Researcher: The target is a DUF3024 domain-containing protein from Bacteroidota: MALEFENEIEIIEVMEGYLINSRPPEEVRNQVDINYKIESQSIIIFEIRPVWDNPSEKMEYNVAKATFVKTENKWKVYWFKSDMKWHTYKPNEKVNNLKEFVKIIEEDKYNCFRG

The starting design is an 85-residue minibinder: VNRTKEIARRVVDRLIELEQFEGAEEVMVRASRQGIDKEELYEDALAWVRRRYADDPERAERIMEILEEVYEEVKRRVAEEAAAQ

In silico complex, binder last:
């Protein structure tokens, strides 16, 4: 495990707090939900929706990503566009911690993270 | 609303899922320092493992055996800290 995961507990605490604040009500979660995953040096937030022609199956739709840049001790922020690619989040390209990252997503000032 | 307990509960579940059992131990000890009932956290973790791995009972059993050892260590550390205070 990379050294940057020495704060893994704190990372998980921030992201689970985000889910508590932001998940849709339980009664609609079979139609839309959100979650996060940790991939290498990145935290990815995604939506979960049923497949349109097979509603018993779910698909993940990328929303936002924060990638840890060890040399700067900062997180680079991305959003997922309709071109199916990650793009740098120009309004605030880097944040100091994941609390700042989730605040950006929650506030969504530039309407980048709405599906 | 006991948000601190809810967060601790979800963090323990996630750490177990990631097989970061030393992290789960640490979170349970820290939660106990904050007044959260460590036995309740442990029993909730076992229940979660049974639900999460309902389709893989051998894996569930292995994880619950590890959690038993984790919880014994949590109890030892909490008792040791209380004696040192």

Where do they meet?

Modeller: Mainly along a helical surface of the target, where hydrophobic F5, I9, I12 and I20 lie among acidic E8, E13 and E16, with strand residues N35 and Y36 nearby. The binder faces it with helices 1 and 2 and adjoining loops. All structures here, and all gains, losses and neutral effects, are computed rather than measured.

Researcher: In helix 1, binder I7 rests against target I20. What does I7L do?

Modeller: Predicted binding is improved, and this mutant becomes the incumbent, the design that further substitutions build on and are compared with. L7 touches target E16 as well as I20, so leucine's different branching probably fits this surface better.

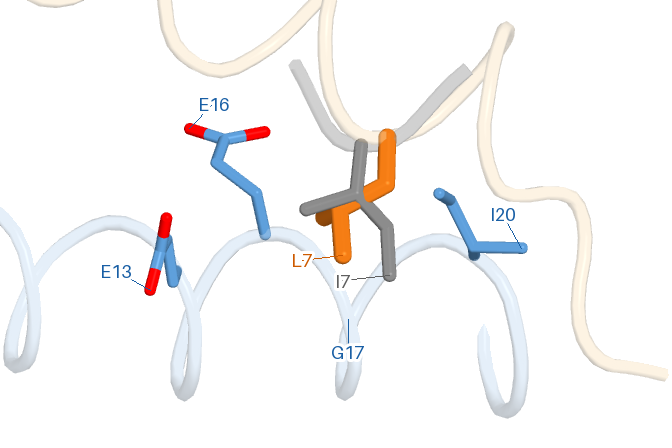
I7L near target E16 and I20, with the old side chain gray, the new one orange and target residues blue. Throughout, dashed lines are the polar contacts of just the one model drawn; a bond that most other predictions lack is treated as absent in the text.

Researcher: And R14K+Q20H? Binder R14, in helix 1, lies against target I12 and Y36, while loop residue Q20 touches target E8.

Modeller: This mutant is expected to be a stronger binder, and both substitutions are kept. K14 has the same neighbours, while H20 adds a hydrogen bond to target E8. That bond may explain the gain, but neither substitution is tested alone.

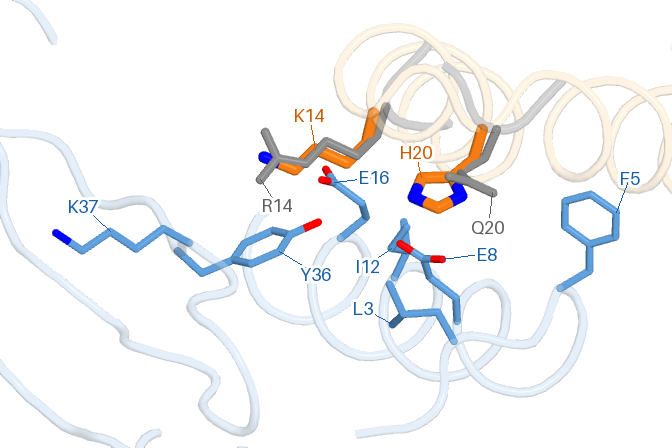
R14K+Q20H with target E8, I12, E16 and Y36.

Researcher: Binder E6 in helix 1 contacts target I20, and G23 in helix 2 grazes target F5 and I9. How does E6W+G23Y fare?

Modeller: Predicted binding is essentially unchanged, so the incumbent stays. W6 still meets target I20, and Y23 covers target F5, E8 and I9. The added contact brings no evident benefit.

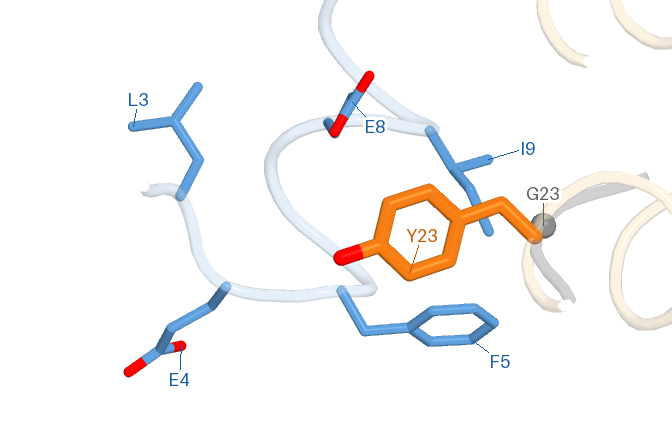
G23Y beside target F5, E8 and I9.

Researcher: What about R3Y? Binder R3, in the N-terminal loop, hydrogen-bonds to target N21.

Modeller: It is predicted to boost binding and is carried forward. Y3 lies against target E13 and hydrogen-bonds to it. Binder V1 also reaches that glutamate, while binder V27 leaves target I9. Tyrosine plausibly suits the spot by offering both a ring for packing and a hydrogen-bond donor.

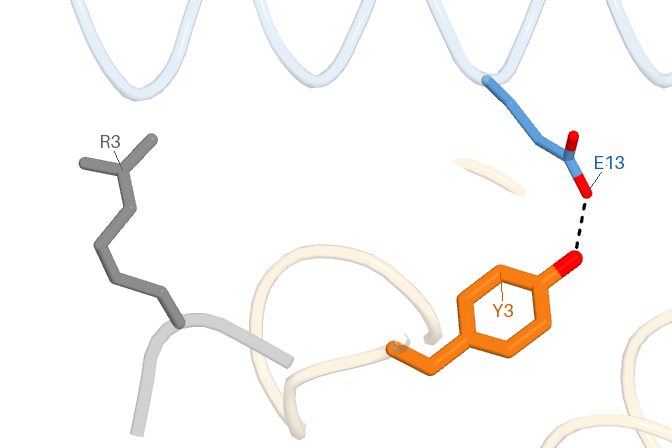
R3Y at target E13, with the old binder laid onto the new pose.

Researcher: Binder K14 touches target I12 and Y36, and H20 bonds to target E8. What happens with K14R+H20E?

Modeller: The pair is predicted to be harmless but no help, and is not kept. R14 forms a salt bridge with target E16 but loses Y36, and binder V27 regains target I9. E20 gives up the hydrogen bond and puts a negative charge near target E8. Gains and losses may cancel.

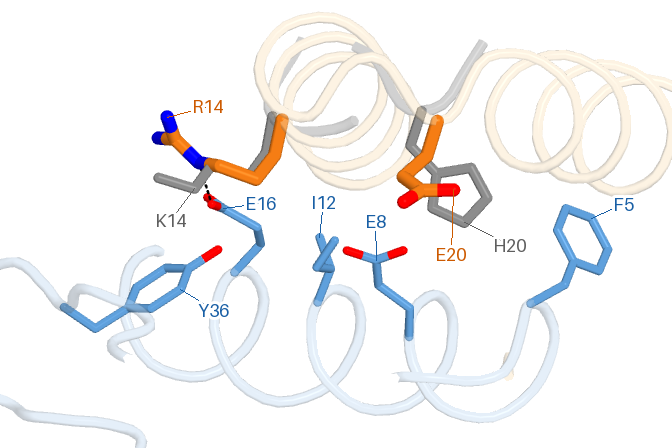
K14R+H20E with target E8, I12, E16 and Y36.

Researcher: K14E+E22N changes that same lysine, along with binder E22, which meets target F5 from helix 2. What follows?

Modeller: Predicted binding is reduced, and the incumbent stands. N22 still touches target F5, and binder L15 gains target I9. E14 keeps target I12 but loses Y36 and sits close to E16. Repulsion between the acids is a likely cause, though E22N may contribute.

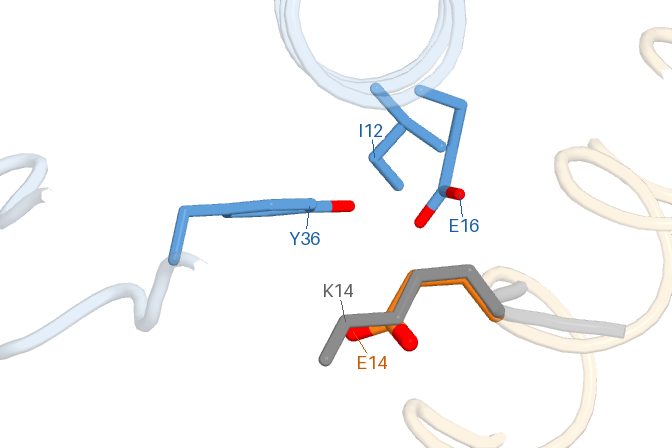
K14E among target I12, E16 and Y36.

Researcher: Does E6F alone matter, where the binder's glutamate leans on target I20?

Modeller: It leaves predicted binding about level and is set aside. F6 touches the same isoleucine, and binder V27 picks up target I9. A hydrophobic ring seems to offer no advantage here.

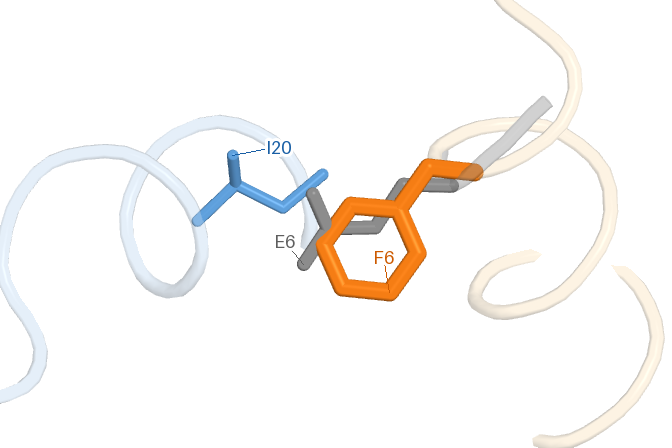
E6F next to target I20.

Researcher: Binder R10, in helix 1, contacts target E16, L19 and I20, forming a salt bridge with E16 while sitting near target R23. What does R10N do?

Modeller: It is predicted to be harmless, without displacing the incumbent. N10 retains only a contact with target E16. Perhaps relief from repulsion by target R23 offsets the lost bridge and packing.

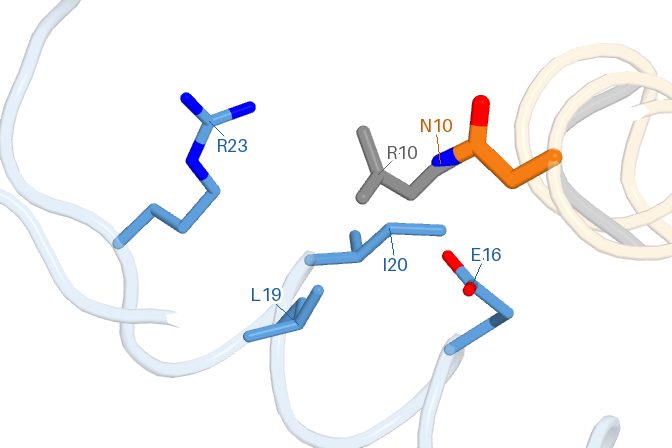
R10N with target E16, L19, I20 and R23.

Researcher: And V1M, at the tip of the binder, where valine touches target E13?

Modeller: Predicted binding is much the same, so valine stays. M1 meets the same glutamate, and its extra length finds no new partner.

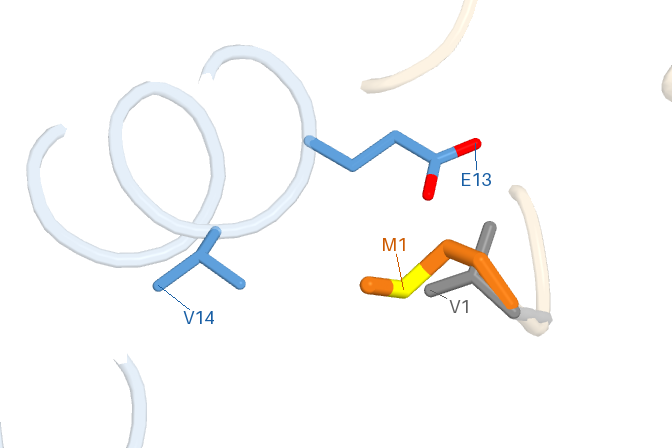
V1M near target E13 and V14.

Researcher: Binder V11 in helix 1 sits against target I12, E13 and E16. Binder R30 in helix 2 forms salt bridges with target E6 and E13. What of V11L+R30W?

Modeller: That mutant is expected to be a far weaker binder and is dropped. No reliable bound arrangement emerges, so there are no new contacts to interpret. Leucine might fit poorly, and tryptophan cannot form salt bridges, but the two effects cannot be separated.

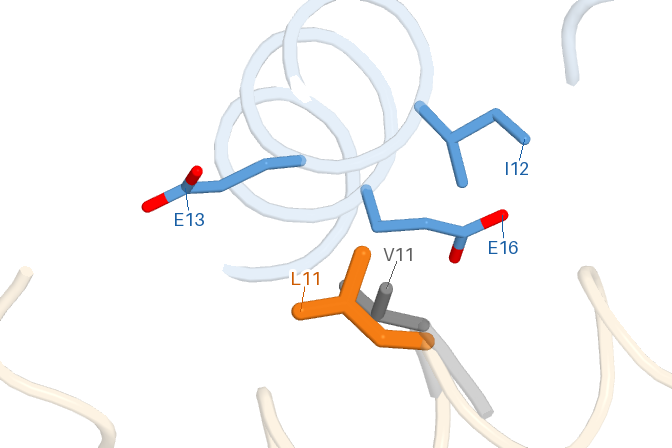
V11L with target I12, E13 and E16.

Researcher: How about L7F+E26Q? Binder L7 touches target E16 and I20, and E26, in helix 2, touches target I9.

Modeller: Together they are predicted to be neutral, and neither is adopted. F7 extends its contacts to target E13 and G17, while Q26 stays on target I9. Binder Y3 loses its packing against target E13, so one contact may simply replace another.

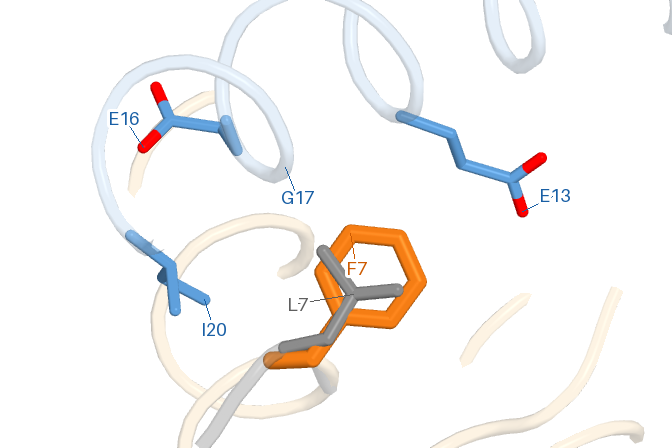
L7F beside target E13, E16, G17 and I20.

Researcher: Binder Y3 bonds to target E13, and G23 only brushes target F5 and I9. What comes of Y3D+G23I?

Modeller: The combination is predicted to diminish binding and is discarded. I23 reaches target F5, E8 and I9, but D3 has no stable partner. Binder L15 and V27 gain contacts, while V1 and R30 lose target E13 and binder E26 loses target I9. Replacing tyrosine with an acid near an acidic surface is a plausible cause, although it is not isolated.

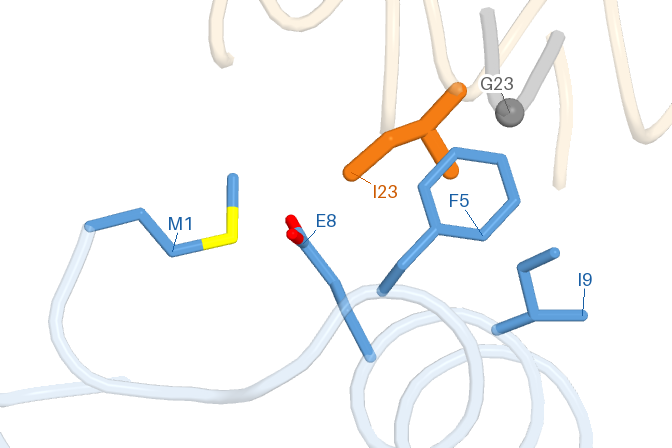
G23I near target F5, E8 and I9.

Researcher: K14I+H20M puts hydrophobic residues where the binder's lysine meets target I12 and Y36 and its histidine bonds to target E8. How does it compare?

Modeller: Predicted binding is sharply reduced, so the incumbent remains. The mutant cannot be placed on the target with confidence, which leaves the reason uncertain. Methionine cannot replace histidine as a hydrogen-bond donor, and isoleucine lacks lysine's reach and charge; either could matter.

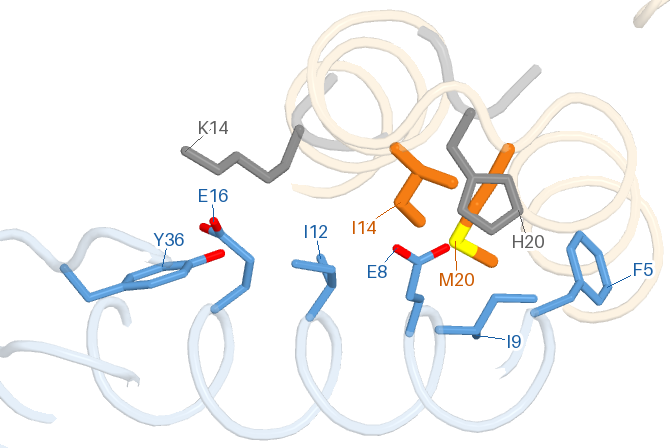
K14I+H20M laid onto the earlier design's pose, with target E8, I12, E16 and Y36.

Researcher: And K14R+L15H? Both positions are in binder helix 1 and touch target I12, with K14 also on target Y36.

Modeller: This pair is predicted to be helpful and gives the new incumbent. R14 keeps both contacts, forms a salt bridge with target E16, and hydrogen-bonds to target N35 and Y36, including the Y36 backbone. H15 touches target I9 and I12. Binder V27 and R30 gain target I9, though R30 loses its bridge to target E13. The arginine network is an attractive explanation, but earlier designs with R14 lack those hydrogen bonds, so it may depend on neighbours such as H15.

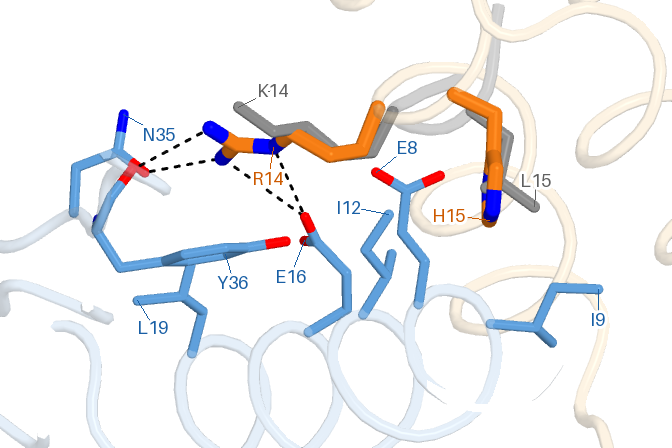
K14R+L15H with target I9, I12, E16, N35 and Y36.

Researcher: Binder V11 lies against target I12 and two acids, E13 and E16. What does V11K do there?

Modeller: It is predicted to be very harmful and is rejected. K11 keeps only target I12, and the binder shifts. New contacts form with target R23, K37 and I38, but binder V1 and Y3 let go of target E13. The site probably cannot accommodate a long, charged side chain, despite the nearby acids.

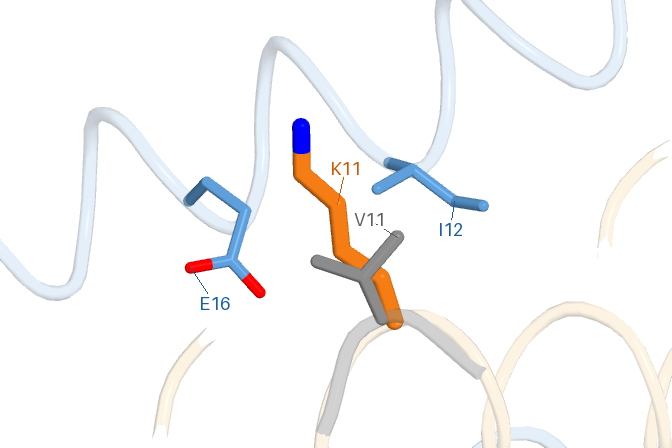
V11K near target I12 and E16, with the old binder laid onto the new pose.

Researcher: Binder R14 now engages target I12, E16, N35 and Y36, while G23 skims target F5 and I9. What about R14G+G23W?

Modeller: The mutant is expected to be a much weaker binder and is not retained. G14 hardly reaches target I12, and binder R10 and R30 lose packing contacts. W23 settles on target F5 and I9, and binder H15 bonds to target E8. Losing the arginine network likely outweighs these additions, though a cost from tryptophan cannot be excluded.

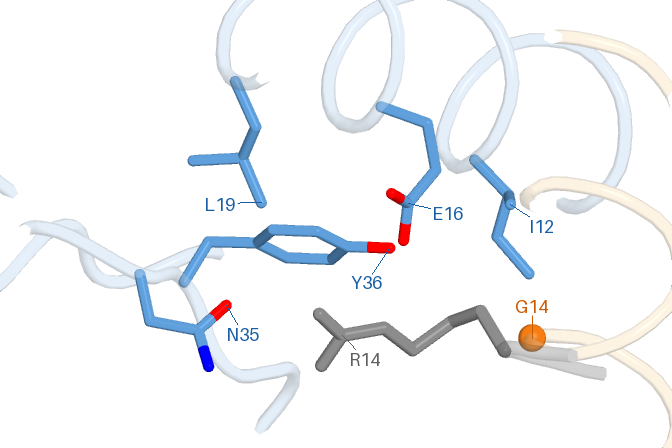
R14G with target I12, E16, N35 and Y36.

Researcher: V11I+R14K alters that arginine and the binder's valine on target I12, E13 and E16. What is the result?

Modeller: Predicted binding is practically unchanged, and the incumbent holds. I11 preserves valine's contacts, suggesting that another beta-branched residue fits. K14 keeps target I12 and Y36 without the polar network, while binder R30 regains its bridge to target E13, perhaps compensating.

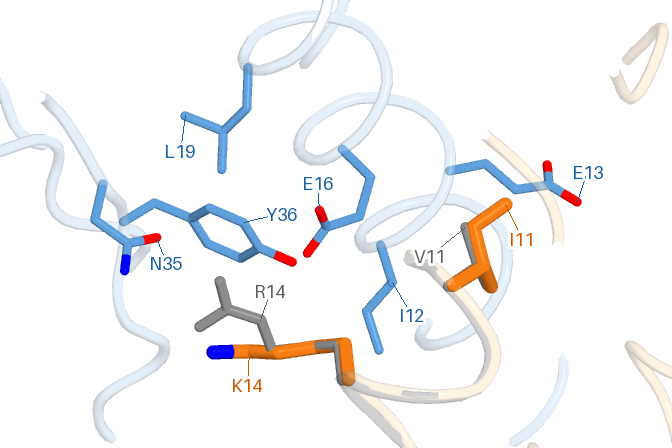
V11I+R14K with target I12, E13, E16, N35 and Y36.

Researcher: Binder E6 still rests on target I20. Does E6Y make a difference?

Modeller: It is predicted to be harmless, with no gain, so glutamate stays. Y6 touches only target I20, as tryptophan and phenylalanine do, which suggests a tolerant position.

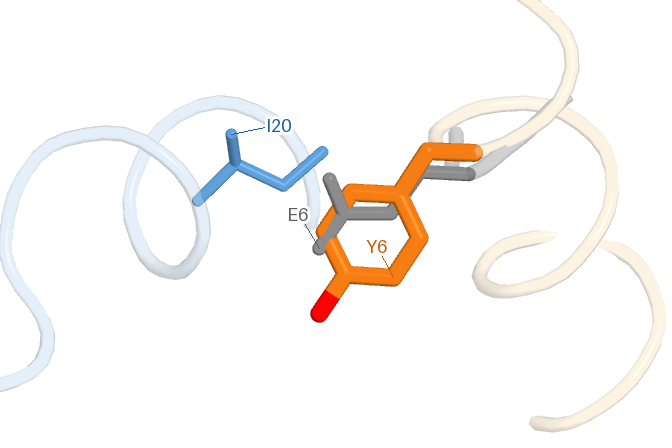
E6Y beside target I20.

Researcher: And R10K+E26D? Binder R10 bridges to target E16 and touches L19 and I20, while binder E26 meets target F5 and I9.

Modeller: Predicted binding hardly moves, and the incumbent is retained. K10 still touches target E16 and I20, near R23, but loses L19 and the salt bridge. D26 only grazes target I9. The lost contacts apparently contribute little overall.

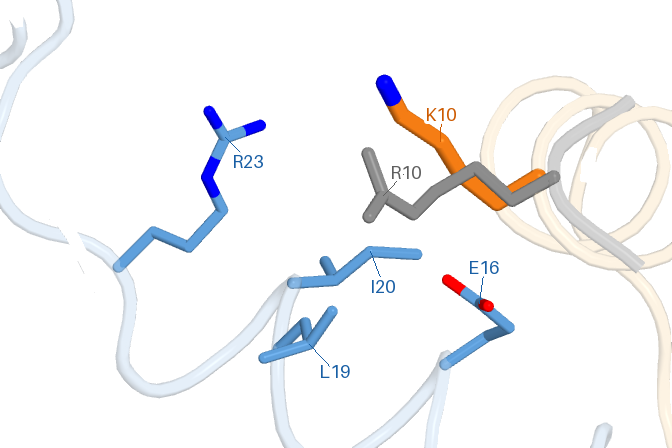
R10K with target E16, L19, I20 and R23.

Researcher: Which design comes out best overall?

Modeller: The one carrying R3Y+I7L+L15H+Q20H, with position 14 back at its starting arginine. It is expected to be a far stronger binder than the start, and its interface is predicted with confidence: VNYTKELARRVVDRHIELEHFEGAEEVMVRASRQGIDKEELYEDALAWVRRRYADDPERAERIMEILEEVYEEVKRRVAEEAAAQ

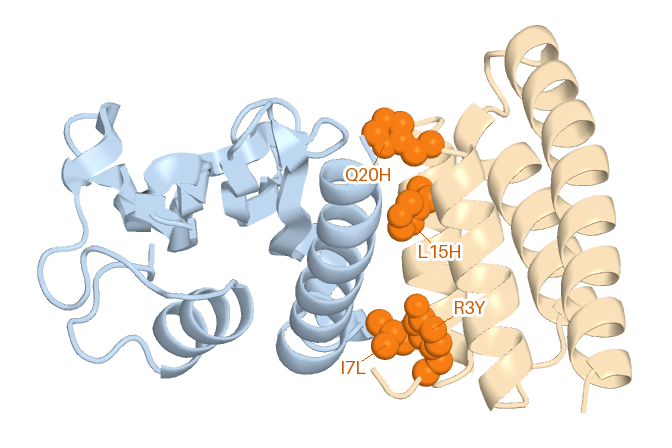
The whole final complex, with the target pale blue, the binder pale orange and side chains that differ from the start as orange spheres.

Researcher: So what does this target want from a binder?

Modeller: The predictions favor a binder helix 1 fitted closely along target I12, E13, E16 and I20. That means leucine at binder position 7, beta-branched valine or isoleucine at 11, and long, positive arginine or lysine at 14, reaching target Y36. Histidine at 15 is favored together with R14. On either side, they favor hydrogen-bond donors facing acids: binder Y3 at target E13 and binder H20 at target E8. Helix 2 covers target F5 and I9.

Binder positions 1, 6, 10 and 26 tolerate the substitutions tried, and bulk at 23 shows no benefit in any pairing. The clearest thing to avoid is lysine at 11. On the evidence of paired substitutions, the predictions also disfavor an acid at 3 or 14, glycine or isoleucine at 14, and the combination V11L+R30W.